# Side-chain requirements of a minibinder against a SnoaL-like protein

An exposed phenylalanine marked the binding site on the target, a SnoaL-like domain-containing protein from Paracoccaceae. It lay among valine-rich strands bordered by charged residues.

Target sequence: MRHRDLIDAFYRAYNAGQAEAAVALYAGDGCHVEAASGQARQGHEALLKGLRGFLGMLDGLRFEIARPVRAGAKVVVPYVMHGVMTRDLGAMQARGQIIALHGVHLFEIADGRIVQTTDFWDIDEFKAQVAA

Starting minibinder, 88 residues: SKKEDKELFKLLFILLKAYSSLKNENIKNIVMQDIKSIIKKLKKKGLFDEDFLEVFEEIEEEDKKNKDDDDDFEILTAEEFKELIKEL

Predicted structure:
């Protein structure tokens, strides 16, 4: 699969809440990393579990992306994650807050599959929007 | 190896773009730690000097060869890298 087709399919699956479709784009030993914590989920089972939880987090969850930037097999995609907070997230209480979180995904691609995604976003931005 | 060195430069370049695309200080600082680590590795190899631009020109040319006419990627250039590194 071409690199651009992988990126488009990834966000199409994300924006449709289709965790299995998104995970299918990864290599069998592919992983996702949260840059702030360094926590990683490796392999399809761990990816699917994490993504099902994540994609169900906000009502109407949708990624709006800027033009992808490429250097070889590495792609950076600046994004805004939109959604509405209708369910509590731990101690953070839902009141219908509008979420528009700025971040970046880094993709590493090999043999027509995603080897790694790394997600860069700021918890303080999210907390501020939840508190509003 | 020379191939491994090119991969470090590709990683550095893309992380600099990620850094410039982020808005918020906490996550930018985390990306900067990774950037500094890669710069330190390149300096130990004697590869972080004015001549490193030749490596980026090679990477840019490889990316242009692999670009499909209907691909909508921004391709990072050696000139963009030079400007991004000045901000460090």
């Amino acid at each position: 699969m071409r690199h651009r087709d992988l990126i488009d399919a990834f966000y199409r699956a994300y924006n449709a809440g289709q965790a299995e479709a998104a995970v299918a784009l990864y290599a069998g030993d592919g992983c996702h990393v949260e840059a702030a914590s360094g926590q990683a989920r490796q392999g399809h089972e761990a990816l699917l579990k994490g993504l099902r939880g994540f994609l169900g987090m906000l009502d109407g969850l949708r990624f709006e992306i800027a033009r992808p930037v490429r250097a070889g097999a590495k792609v950076v995609v600046p994004y805004v994650m939109h959604g509405v907070m209708t369910r509590d997230l731990g101690a953070m209480q839902a009141r219908g807050q509008i979420i528009a979180l700025h971040g970046v995904h880094l993709f590493e691609i090999a043999d027509g599959r995603i080897v790694q995604t790394t997600d860069f976003w700021d918890i303080d931005e999210f907390k501020a929007q939840v508190a509003a | 190896s020379k191939k491994e060195d090119k991969e470090l430069f590709k990683l550095l370049f893309i992380l600099l773009k990620a850094y410039s695309s982020l808005k918020n200080e906490n996550i930018k600082n985390i990306v900067m730690q990774d950037i500094k680590s890669i710069i330190k590795k390149l300096k130990k190899k004697g590869l972080f000097d004015e001549d490193f631009l030749e490596v980026f020109e090679e990477i840019e040319e490889e990316d242009k060869k692999n670009k499909d006419d209907d691909d909508d990627f921004e391709i990072l250039t050696a000139e963009e890298f030079k400007e991004l590194i000045k901000e460090l």

All structures and outcomes described here were computed, and none was measured. Each mutant was compared with its parent, the best design up to that point. Edits always refer to the binder.

## 1. N26D and E74Q

Binder N26, in helix 2, hydrogen-bonded to target D124, while loop residue E74 paired its backbone with target P68 and R70. Predicted binding was judged far worse than the parent's. No reliable pose emerged, so contacts could not explain the loss, although an aspartate might have been repelled by target D124.

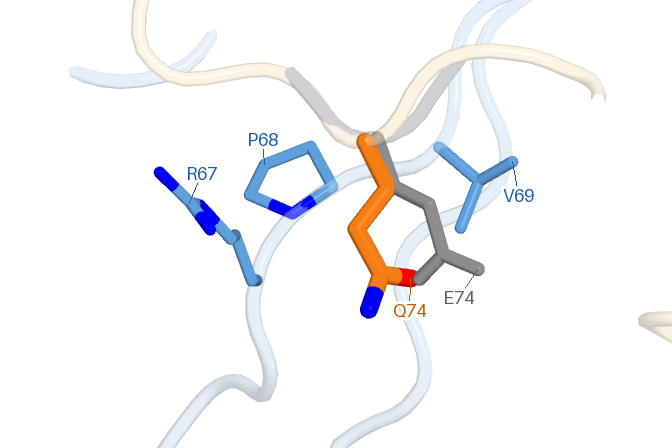
E74Q beside target R67, P68 and V69, with the old side chain gray, the new one orange and target residues blue. Dashes in these pictures mark polar contacts in a single prediction; only those that persist from model to model count as bonds in the text.

## 2. V31S and D72E

Binder V31, in helix 2, rested on target F120, and loop residue D72 formed salt bridges with target R4 and R67. With these edits, the modelled complex weakened greatly. The binder could not be placed with confidence, leaving lost hydrophobic packing and disturbed charge pairing as possible causes.

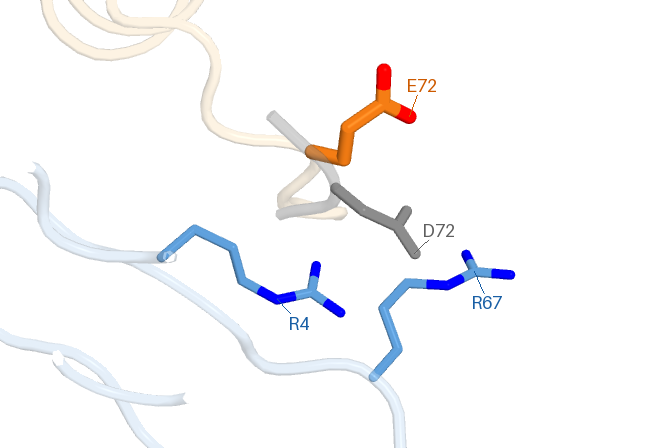
D72E beside target R4 and R67.

## 3. I14L and E74D

Binder I14, in helix 1, lay against target V69, K74, V76 and L106; binder E74 supplied the backbone pairing. Predicted binding went down. D74 kept the pairing and added a salt bridge to target R67, while L14 exchanged target L106 for A71 and V75. Leucine's different branching may have shifted the helix.

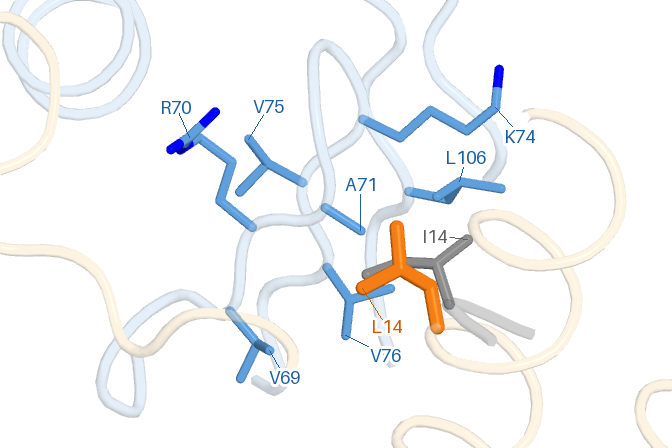
I14L among target V69, K74, V76 and L106.

## 4. D68G and L76N

In the binder's loop, D68 formed a salt bridge with target R2, and L76 covered target V69. For this pair, computed binding was lower. G68 held no lasting contact and N76 only grazed target V69, so either loss could have contributed.

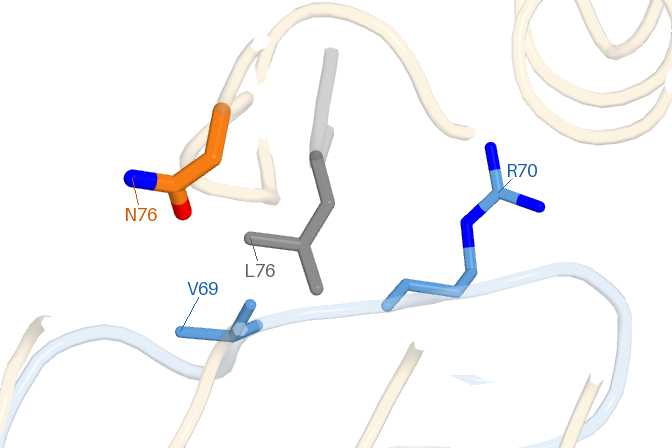
L76N near target V69 and R70.

## 5. N24R and D34E

Binder N24, in the loop after helix 1, touched target D122 and E125; binder D34, in helix 2, had no stable partner. The predicted effect was favorable, and this mutant became the parent. R24 lay against target H102 and formed a salt bridge with E125, while the longer E34 reached target F120. Added reach at either position may have helped.

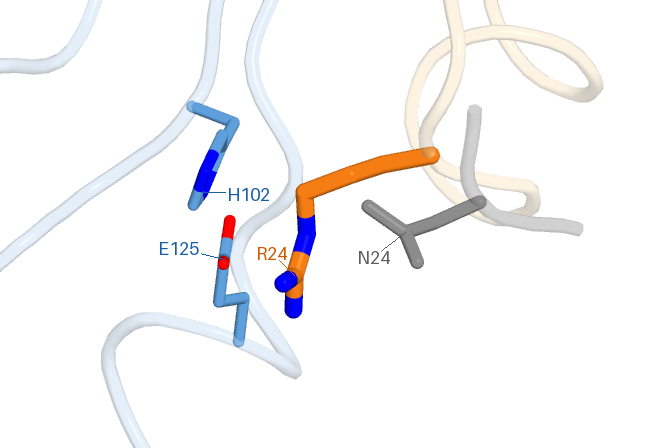
N24R with target H102 and E125, the old binder superposed on the new pose.

## 6. I30V and E74I

Binder I30, in helix 2, touched target F120 and D122, and binder E74 lay along target R67 and V69. Predicted binding was judged about equivalent, and the parent was retained. Both new residues kept these contacts. The backbone pairing also survived, suggesting that position 74 did not require a charge.

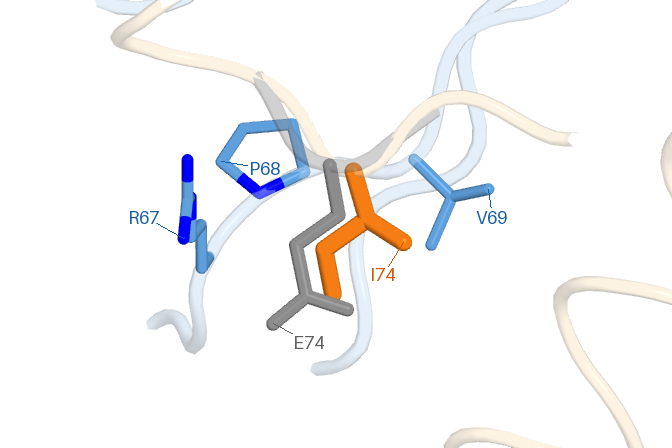
E74I beside target R67, P68 and V69.

## 7. R24L and F73L

Binder R24 engaged target H102 and E125, while loop residue F73 nestled among target H3, R4, P68, R70 and V75. Owing to these edits, the modelled complex weakened. L24 lost the salt bridge, and L73 no longer reached target V75, perhaps filling the recess less well than a ring.

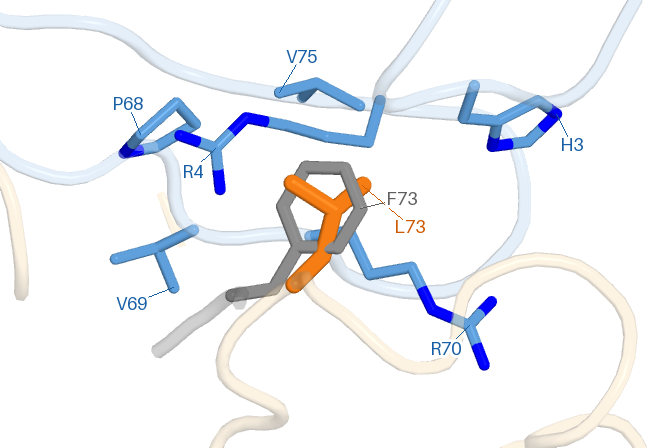
F73L among target H3, R4, P68, R70 and V75.

## 8. R24H and E62Y

Binder R24 paired with target E125, and E62, in helix 3, only brushed target G72 and A73. Predicted binding stayed roughly level, and neither edit was kept. H24 retained only target H102, while Y62 hydrogen-bonded to target H3. Binder F73 lost its own contact with that histidine, so gains and losses may have cancelled.

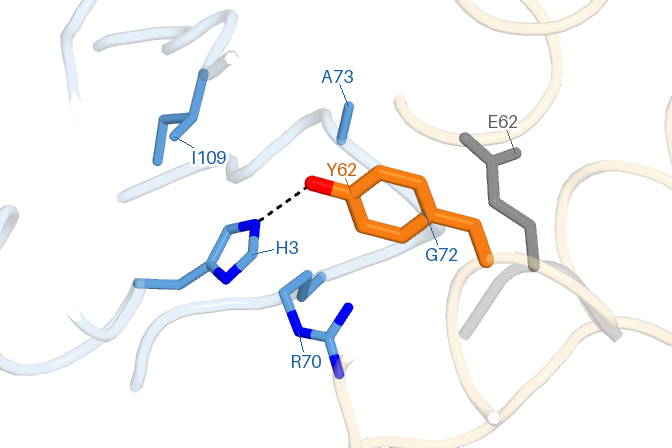
E62Y near target H3, G72 and A73.

## 9. F73D and L76F

Binder F73 occupied its recess, whereas L76 now merely skimmed target R70. Expected binding was lower for this mutant. D73 kept just a glancing contact with target R70, and F76 found no steady partner. A small charged group was probably a poor substitute for aromatic packing.

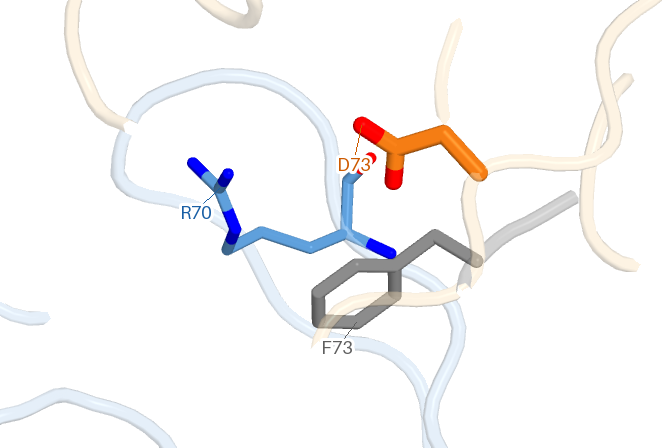
F73D near target R70, the old binder superposed on the new pose.

## 10. S21L and D71S

Neither binder S21, ending helix 1, nor loop residue D71 held a persistent target contact in the parent. The prediction was favorable, and both edits were carried forward. L21 scarcely met target V69, but S71 made a backbone hydrogen bond to target R67, which also gained a salt bridge with binder E74. Removing a charge may have let this acidic loop settle.

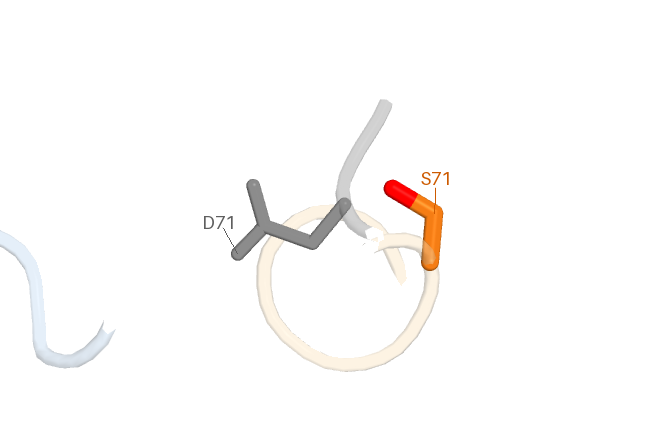
D71S, the old binder superposed on the new pose, with no target residue close enough to draw.

## 11. L11P and E74N

Binder L11, in helix 1, touched target K74 and L106; binder E74 was bridged to target R67. Against the parent, predicted binding was judged worse. P11 lost target L106, and N74 kept the backbone pairing without the salt bridge. Proline may have distorted the helix, since binder E7 also lost its bridge to target K74.

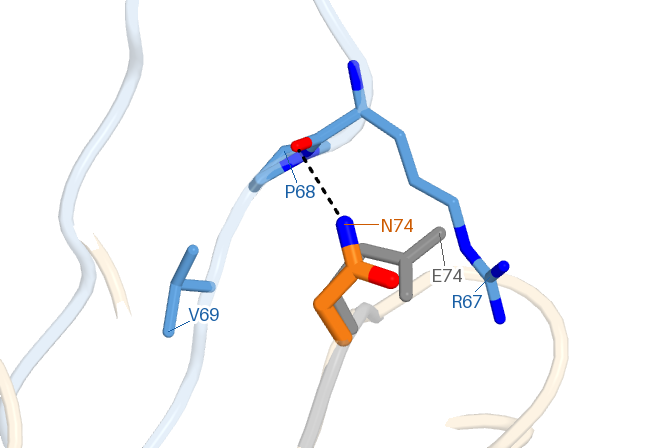
E74N beside target R67, P68 and V69.

## 12. R24G and I27L

Binder R24 bonded to target H102 and E125, and I27, in helix 2, covered target G103, V104 and F120. With both replaced, the computed complex weakened. G24 made no stable contact, and L27 traded target V104 for H102. A looser loop or altered hydrophobic fit could have been responsible.

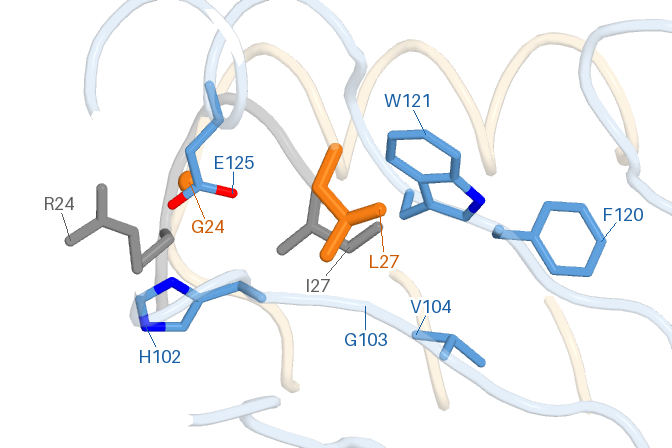
I27L and R24G with target H102, V104, F120 and E125.

## 13. L11E and N66D

Binder L11 leaned on target K74 and L106, while N66, in helix 3, hardly reached target R70. Modelled binding went down. D66 gained a salt bridge to target R70, but E11 lost target L106, as proline had. This suggested a preference for a hydrophobic, helix-compatible residue at position 11.

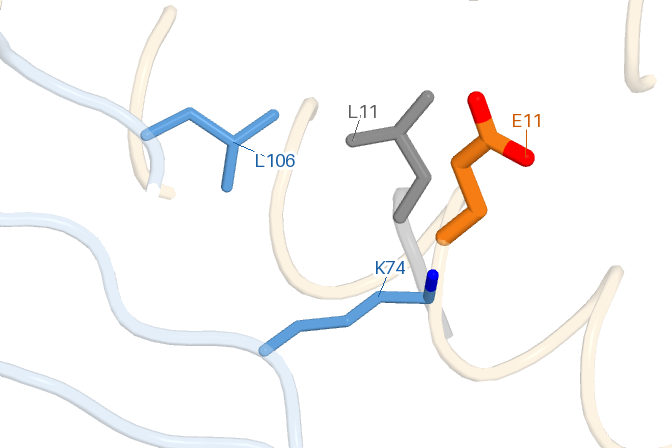
L11E beside target K74 and L106.

## 14. R24N and D68E

Binder R24 held target H102 and E125, whereas D68 by now had no regular partner. Predicted binding was higher, making this mutant the parent. The restored N24 hydrogen-bonded to target H102, so the salt bridge appeared dispensable. E68, probably through its extra length, reached target R70 and hydrogen-bonded to the backbone of target H3.

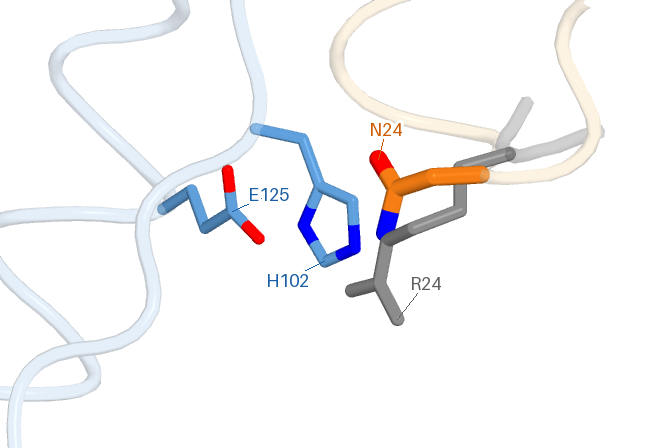
R24N beside target H102 and E125.

## 15. I14M and I30Y

Binder I14 sat on the strands around target V69 and V76, and binder I30 touched target F120 and D122. The predicted effect was strongly unfavorable. M14 reached target L106 but left R70 and A71, while Y30 exchanged target D122 for A35. Either side chain may have been too long for close seating.

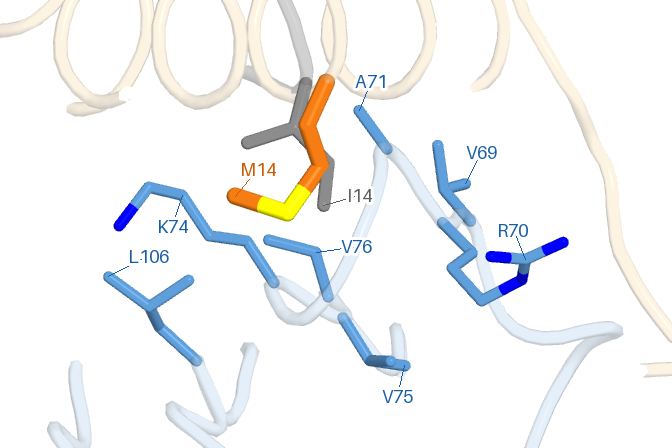
I14M among target V69, R70, A71, V76 and L106.

## 16. K10R and I14V

In helix 1, binder K10 touched target K74, and I14 covered the adjoining strand surface. Computed binding was judged better, and both edits were kept. R10 added target A71, while V14 retained target V69, R70, A71 and V76 but released K74 and V75. Binder A18 gained target V76, hinting that a smaller β-branched residue let the helix approach more closely.

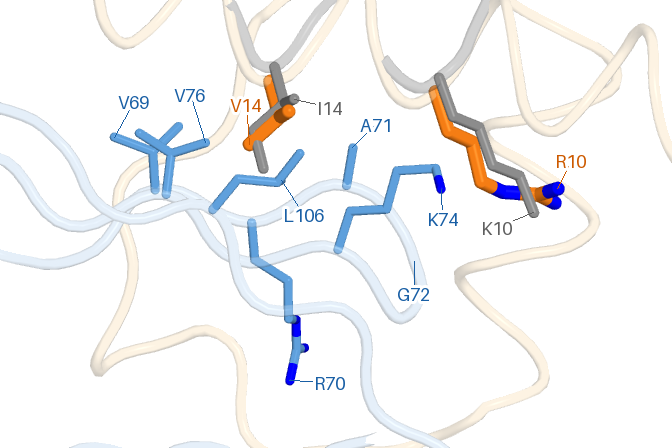
I14V and K10R with target V69, A71, K74 and V76.

## What the target asked of a binder

Mutant 16 was the best design, with predicted binding far better than at the start and a confidently modelled interface. It carried K10R, I14V, S21L, D34E, D68E and D71S.

Final sequence: SKKEDKELFRLLFVLLKAYSLLKNENIKNIVMQEIKSIIKKLKKKGLFDEDFLEVFEEIEEEDKKNKEDDSDFEILTAEEFKELIKEL

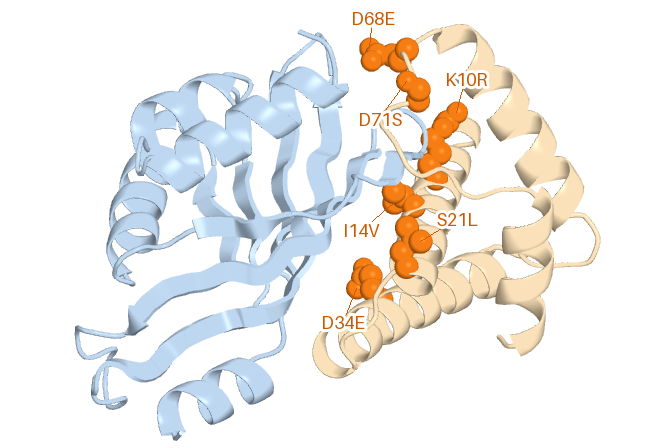
The final complex, with the target pale blue, the binder pale orange and side chains that differ from the start as orange spheres.

Because edits came in pairs, preferences at single positions remained inferences. On the target's strands, the predictions favored aliphatic binder residues: leucine at 11, β-branched valine or isoleucine at 14, and, around target F120, isoleucine at 27 and isoleucine or valine at 30. Arginine at 10, glutamate at 34 and a polar residue at 24 facing target H102 bordered this core.

In the binder's long loop, they favored phenylalanine at 73, glutamate at 68, serine at 71 and backbone pairing at 74, where glutamate or isoleucine served. The changes to avoid, each seen in a mutant with poorer predicted binding, included proline or glutamate at 11, leucine or methionine at 14, glycine at 24 or 68, aspartate at 26, tyrosine at 30, serine at 31 and loss of the ring at 73.